# Substitutions in a nanobody designed against R-spondin-2

The target, R-spondin-2: ETGICKGCLSCSKDNGCSRCQQKLFFFLRREGMRQYGECLHSCPSGYYGHRAPDMNRCARCRIENCDSCFSKDFCTKCKVGFYLHRGRCFDECPDGFAPLDETMECVEGTHHHHHHHHHH

The starting nanobody (both chains are numbered sequentially): QVQLVESGGGLVQAGGSLRLSCTASGYTSGIYVMAWYRQAPGKERELVAAIMRSGNTGYADSVKGRFTISRDNTKNTVSLQMDSLKPEDTAVYYCNAMFRDPVTGGNYYFWGQGTQVTVSS

The predicted pose of the binder on its target:
Amino acid sequence: ETGICKGCLSCSKDNGCSRCQQKLFFFLRREGMRQYGECLHSCPSGYYGHRAPDMNRCARCRIENCDSCFSKDFCTKCKVGFYLHRGRCFDECPDGFAPLDETMECVEGTHHHHHHHHHH
Amino acid sequence: QVQLVESGGGLVQAGGSLRLSCTASGYTSGIYVMAWYRQAPGKERELVAAIMRSGNTGYADSVKGRFTISRDNTKNTVSLQMDSLKPEDTAVYYCNAMFRDPVTGGNYYFWGQGTQVTVSS
């Protein structure tokens, strides 16, 4: 078992996989004019693994202003110009948080009178 | 190859508290997100809380204000503090980790075996 039928419970030459082994994710891939199913251990960039009773799938991340996500409702990386806070992407950070352009995240705190000293 | 080991499940009366813990071992340097899911009998597995390496968190609406997720990146440990527990919180709780392949950008998911939480009235 090689190529597009790897990990499949059902497979055909014309359409690839139509059902996957329980632990794998079904992914519908498009290459040029061809569309076929694959069974993957990991979902490609821009997709998240959606577990469902009938079959696990790679589902497209559709969170607003989000480039990649962990799940339907939890973004992990926002588009440039947006900042991640609590799984969503905002053009401004909420009170008590500041934007960090290196990561596109809202980070807690300010640096008023703040020095990096470790104490508890 | 990542192993997730959960602990802290059990039986508790409504209004009580439990703390779940999950430690990742093996090849852990790529773990980007750690999370807790739960599955009650007859229901689909649902995301309860997630936390990124950076500390960014997210919660299901049904647990906001009652549950707190936290993470120790040096020990690759995630904890779920569950307060004000209700019978509706009864479920098997699963630890989940997402590894991001630095070359392909693909997301891999690893699961623990689950720990039972039972909240009696």

All structures and effects described here come from computation, not from experiment.

## Mutant 1

Q: In what direction, if any, would the binder substitutions G58N and N96Q move predicted binding?

A: Downward, so the starting design remains the reference. Its G58, in CDR2, only grazes target F74, and its N96, in CDR3, grazes target F70. The mutant cannot be placed reliably on the target, leaving no contacts to show which substitution is responsible.

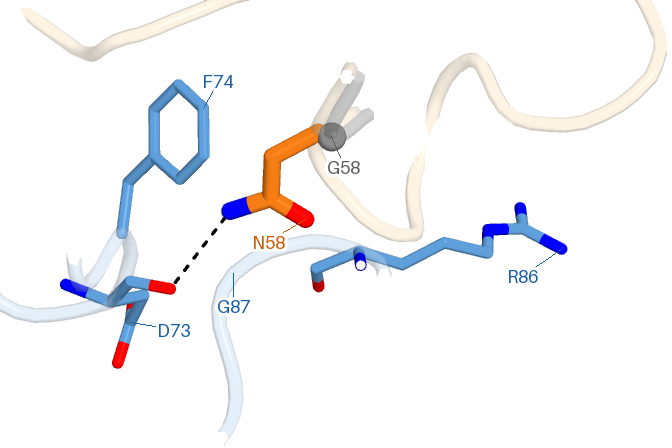
G58N near target D73, F74, R86 and G87, with the old residue gray, the new one orange and target residues blue. Only one of the repeated predictions is pictured each time, with dashes for its possible hydrogen bonds; the text counts only contacts that most of the models share.

## Mutant 2

Q: True or false: G106N with N107K weakens predicted binding.

A: False, it is predicted to strengthen, and this becomes the reference. In CDR3, K107 keeps the asparagine's hydrogen bonds to the backbone of target C43 and Y47 and adds one to target S68, plausibly through its longer reach. N106 extends a light contact to target P44 and S45, while binder N56 gains hydrogen bonds to the backbone of target L84 and R86. Neither substitution can be credited alone.

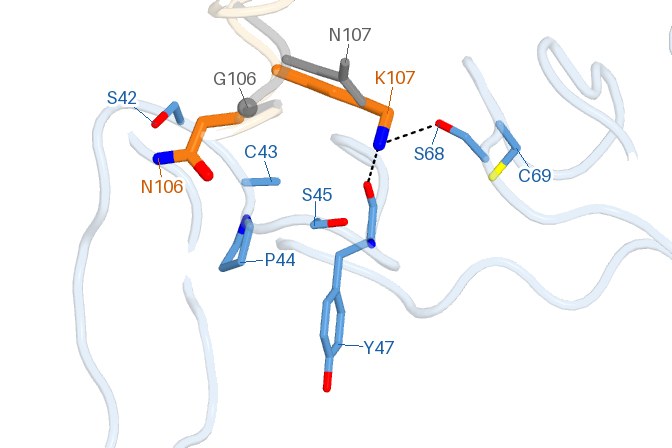
N107K and G106N beside target S42 to S45, Y47 and S68.

## Mutant 3

Q: Gain, loss or no change from T57N?

A: A predicted gain, and N57 is carried forward. Threonine and asparagine at this CDR2 position both just brush target F74, R86 and G87, and binder E44 loses its packing against target P53. The contacts do not explain the improvement.

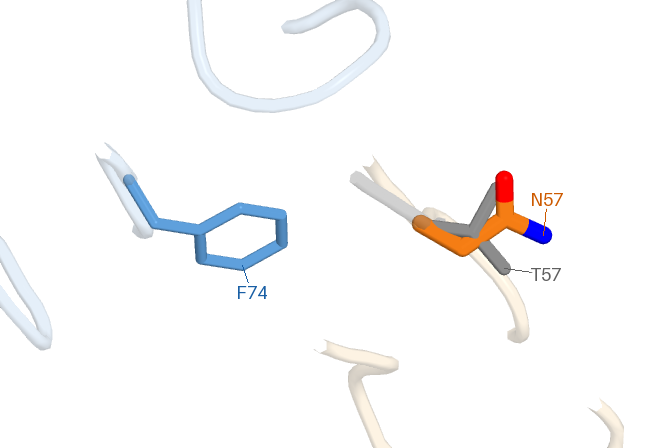
T57N beside target F74.

## Mutant 4

Q: How do Y32T, V33M and M98N change the expected affinity?

A: They probably lower it sharply, and the reference stands. In CDR1, Y32 rests on target T76, while V33 joins M98 of CDR3 against target F70. No dependable complex emerges for the mutant. Crowding that phenyl ring, or giving it a polar neighbor, could be costly, but the three effects cannot be separated.

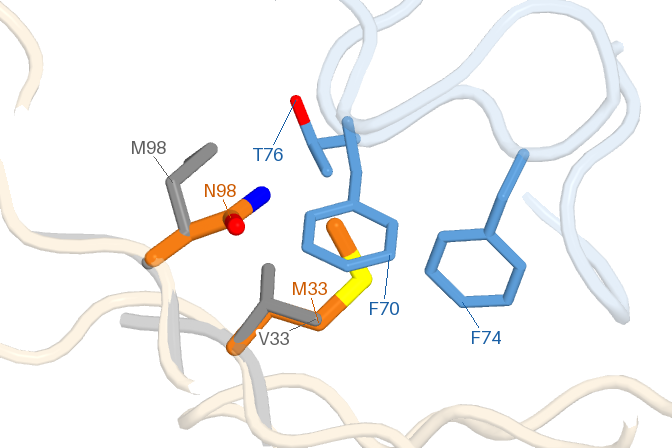
V33M and M98N laid onto the reference pose, with target F70, F74 and T76.

## Mutant 5

Q: Which way, if any, would N57M and N106W move computed binding?

A: Steeply downward, so neither is kept. M57, like the asparagine, hardly meets the target. W106 presses against target C43 and P44, which N106 only skims, and binder E44 regains target P53, but binder Y108 loses its packing on target H41. The bulky indole may make its contacts at a neighbor's expense.

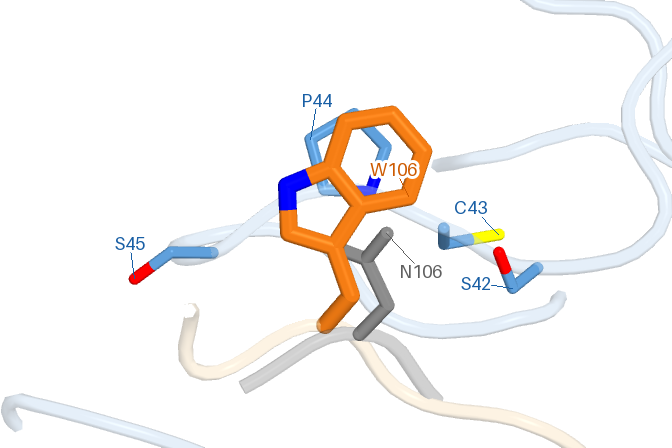
N106W beside target S42, C43, P44 and S45.

## Mutant 6

Q: True or false: N57R makes the nanobody a weaker predicted binder.

A: False; predicted binding barely shifts, and the reference keeps N57. Arginine still only brushes target F74 and R86, suggesting that this position can accommodate a long side chain without using it. Binder R45 stops packing against target R51, at no evident cost.

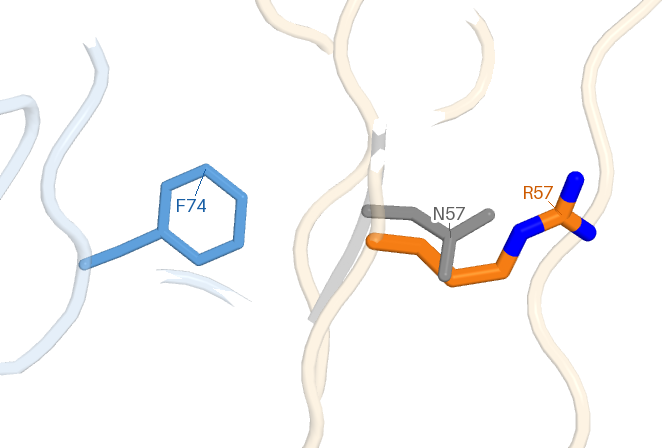
N57R beside target F74.

## Mutant 7

Q: Gain, loss or no change from S54A with G105K?

A: A large predicted loss, and both are dropped. In CDR2, the S54 hydroxyl hydrogen-bonds to target E105, which alanine's methyl group cannot do. In CDR3, G105 lightly touches target C43 and S45, whereas lysine finds no lasting partner. The missing bond is a plausible cause, though the loop may also need glycine's flexibility.

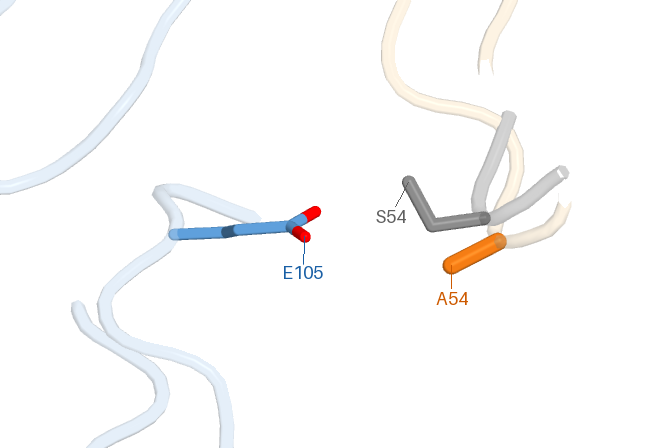
S54A beside target E105.

## Mutant 8

Q: How do S54K and Y109H change modelled affinity?

A: They probably lower it greatly, leaving the reference in place. Binder Y109, in CDR3, lies against target F25, G49 and F70 and hydrogen-bonds to the backbone of the latter two. Histidine is smaller and lacks the hydroxyl, while lysine replaces the serine that bonds to target E105. Either could matter, but the mutant's placement is too uncertain to tell.

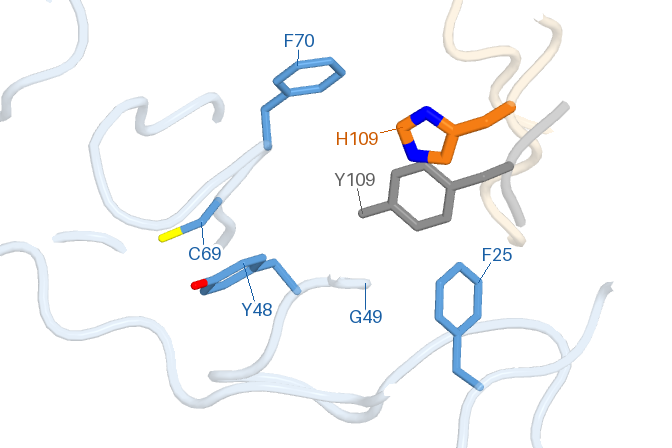
Y109H among target F25, Y48, G49, C69 and F70.

## Mutant 9

Q: In what direction, if any, would G58T and N106R move predicted binding?

A: Far downward, and the reference is unchanged. Binder G58 sits lightly by target F74 and R86, and binder N106 by target S42 to S45. Both replacements are larger and might crowd these surfaces, although there is no trustworthy model of the complex to confirm it.

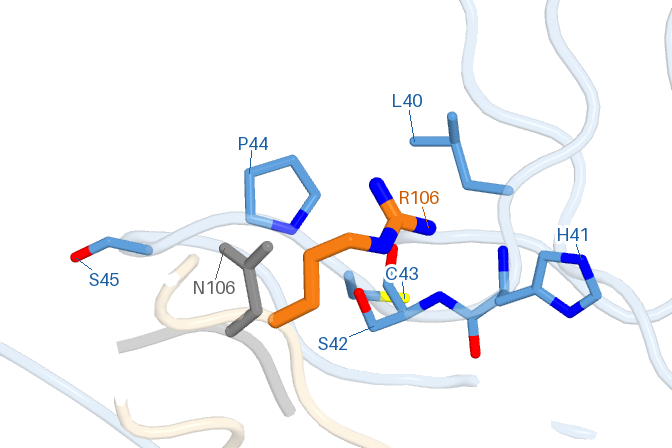
N106R laid onto the reference pose, with target L40 to S45.

## Mutant 10

Q: True or false: Y32N is expected to weaken binding.

A: False; computed binding stays about level, and Y32 is retained. Tyrosine packs against target T76, which the shorter asparagine scarcely reaches. That packing apparently contributes little, so Y32T looks a less likely cause of the loss in mutant 4.

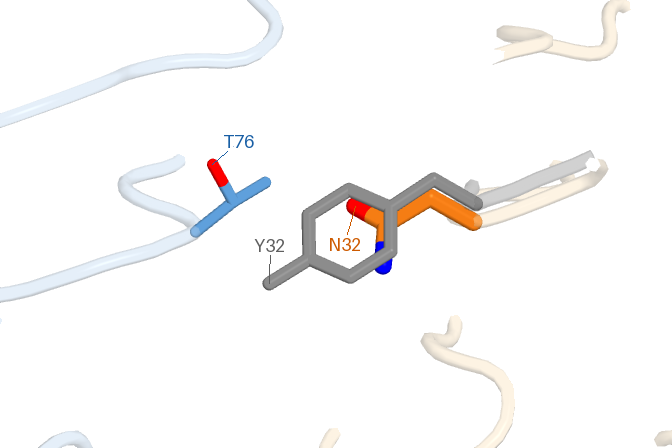
Y32N beside target T76.

## Mutant 11

Q: Gain, loss or no change from S54I and Y109L?

A: A heavy predicted loss, so neither carries forward. Isoleucine has no hydroxyl to offer target E105, and leucine lacks both the flat ring and the hydroxyl that tyrosine brings to target F25, G49 and F70. The mutant finds no convincing bound arrangement, suggesting that hydrophobic bulk is insufficient at one or both sites.

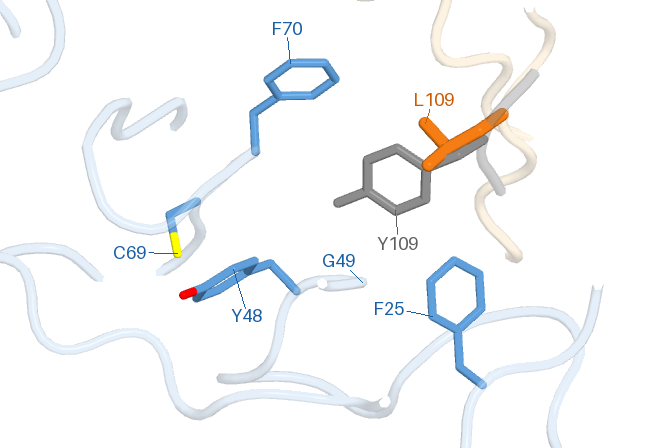
Y109L among target F25, Y48, G49, C69 and F70.

## Mutant 12

Q: How do G58A and R100Q change predicted affinity?

A: They probably raise it, giving a new reference. Alanine's methyl group settles against target F74 and R86, which glycine only grazes. In CDR3, R100 has no stable contact in the previous reference, and Q100 just reaches target S68. Binder E44 also regains target P53. A small gap at position 58 would fit both this result and the losses with asparagine and threonine, though none of these substitutions is tested alone.

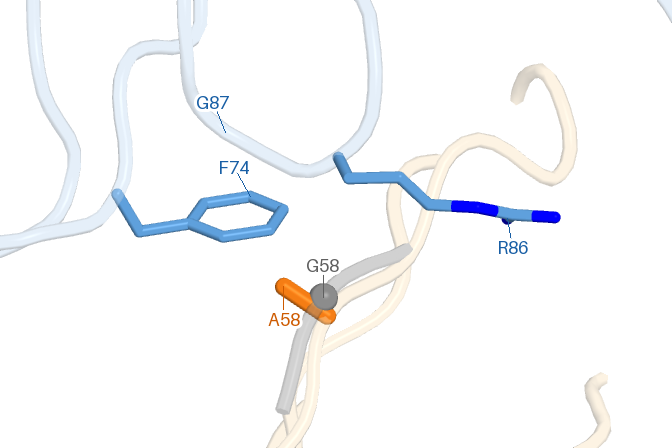
G58A beside target F74, R86 and G87.

## Mutant 13

Q: Which way, if any, would Y32L, F99R and Y108W move modelled binding?

A: Upward, and all three join the reference. L32 keeps the packing against target T76, and neither residue at CDR3 position 99 holds a target contact. W108 lies against target H41 and S42, as tyrosine does. Its broader ring may cover them better, but the unchanged partners leave the source of the gain unresolved.

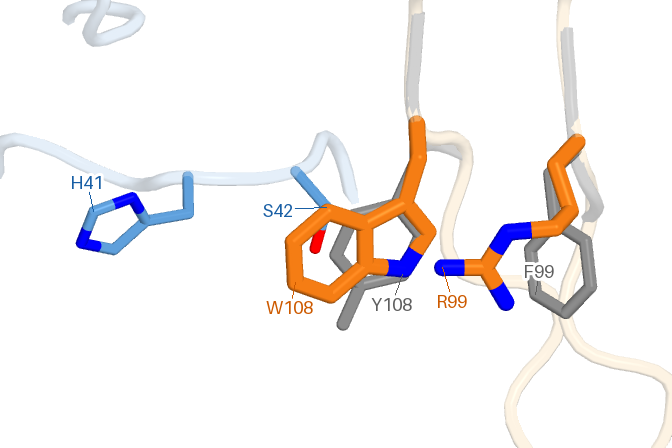
Y108W and F99R, with target H41 and S42.

## Mutant 14

Q: True or false: N57G weakens computed binding.

A: False; the prediction hardly moves, and N57 stays. Glycine makes the same faint contact with target F74 and R86. Since both glycine and arginine are tolerated, the gain in mutant 3 may owe more to removing the β-branched threonine than to adding asparagine.

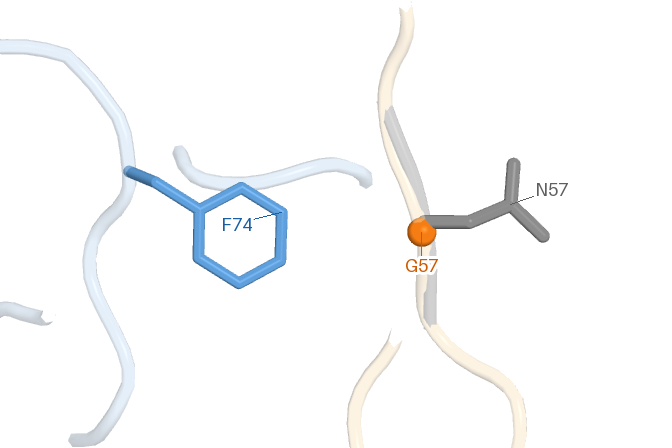
N57G beside target F74.

## Mutant 15

Q: Gain, loss or no change from L32Y, M98F and N106Q?

A: A large computed loss, and the reference holds. The restored Y32 fails to keep leucine's contact with target T76, and Q106 brushes only target S42, where asparagine skims S42 to S45. F98 still packs against target F70, now joined by binder N96. A rigid ring may fit there less well than flexible methionine, but the contacts single out no cause.

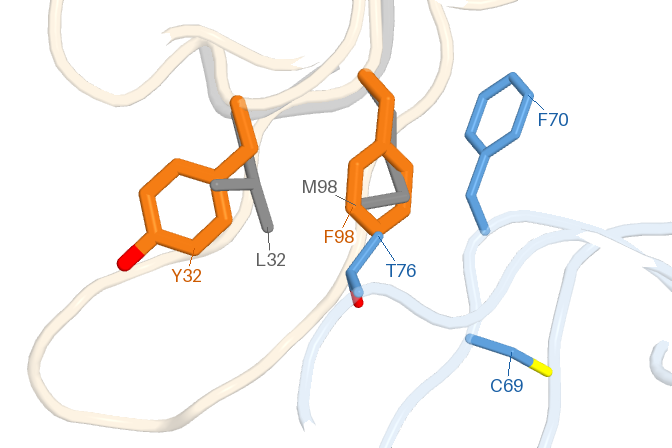
M98F and L32Y beside target C69, F70 and T76.

## Mutant 16

Q: How do N57T and A58R change the expected affinity?

A: They probably lower it a great deal, and both are discarded. Neither new residue keeps a steady contact, so alanine's packing against target F74 and R86 disappears. Binder N56 also loses its packing and hydrogen bond with target L84. Arginine may be too large for the gap, and N57T also undoes an earlier gain.

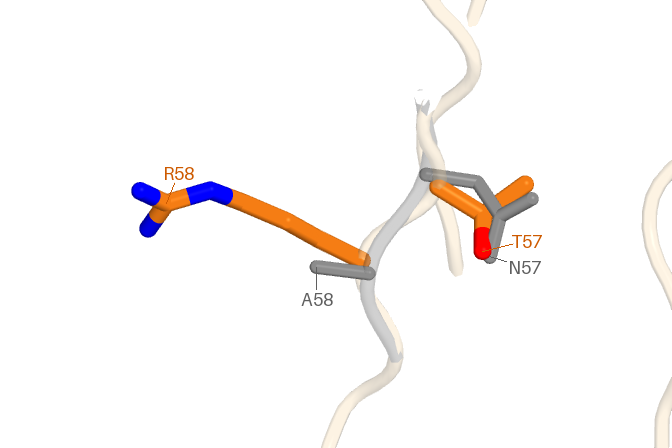
A58R and N57T, with the reference laid onto the mutant's pose and no target residue near enough to draw.

## Mutant 17

Q: In what direction, if any, would N96F, M98W and W108T move predicted binding?

A: Sharply downward, so the reference stays. Binder F96 and L47 gain packing against target F70, and W98 keeps that contact while adding target T76. However, T108 loses tryptophan's hold on target H41 and S42, binder K107 loses its bonds to target C43 and Y47, and binder R45 no longer packs against target R51. Extra packing around target F70 seems unable to offset a loosened CDR3.

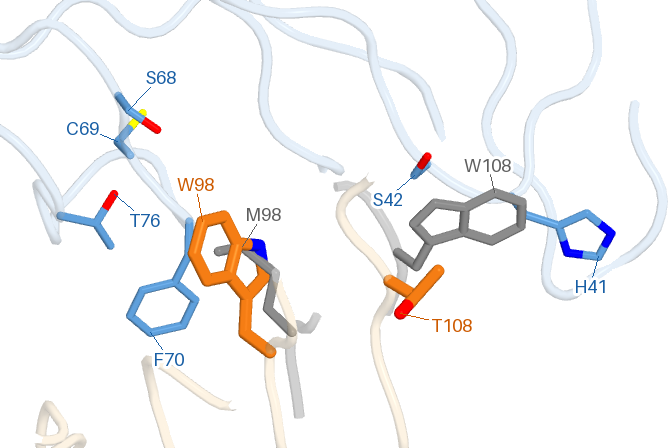
M98W and W108T, with target H41, S42, F70 and T76.

## The resulting design

The best design is mutant 13: QVQLVESGGGLVQAGGSLRLSCTASGYTSGILVMAWYRQAPGKERELVAAIMRSGNNAYADSVKGRFTISRDNTKNTVSLQMDSLKPEDTAVYYCNAMRQDPVTGNKWYFWGQGTQVTVSS

It carries Y32L, T57N, G58A, F99R, R100Q, G106N, N107K and Y108W. It is predicted to bind far better than the starting nanobody, and its interface is modelled with confidence.

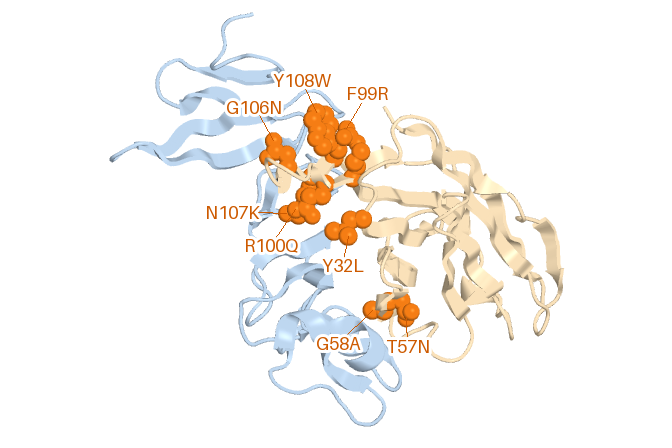
The whole complex, with the target pale blue, the binder pale orange and side chains that differ from the start as orange spheres.

## What R-spondin-2 wants from a binder

The predictions favor a hydrophobic cradle for target F70, formed by binder V33, A35, Y37, A50, M98 and Y109, with binder M52 covering target F74, T76 and L84. In CDR3 they favor tyrosine at 109 for packing and hydrogen bonding, an aromatic ring at 108 against target H41 and S42, and lysine at 107 bonding to target C43, Y47 and S68.

In CDR2 they favor the small polar S54 and N56 facing target E105, and alanine at 58 against target F74 and R86. Binder position 57 accepts asparagine, arginine or glycine but does less well with threonine, and position 32 in CDR1 appears tolerant.

The predictions disfavor side chains larger than alanine at binder position 58 or larger than asparagine at 106, and every tested replacement of S54, M98 or Y109. Those losses all come from combined substitutions, so each is a reason for caution at that position, without proving it responsible.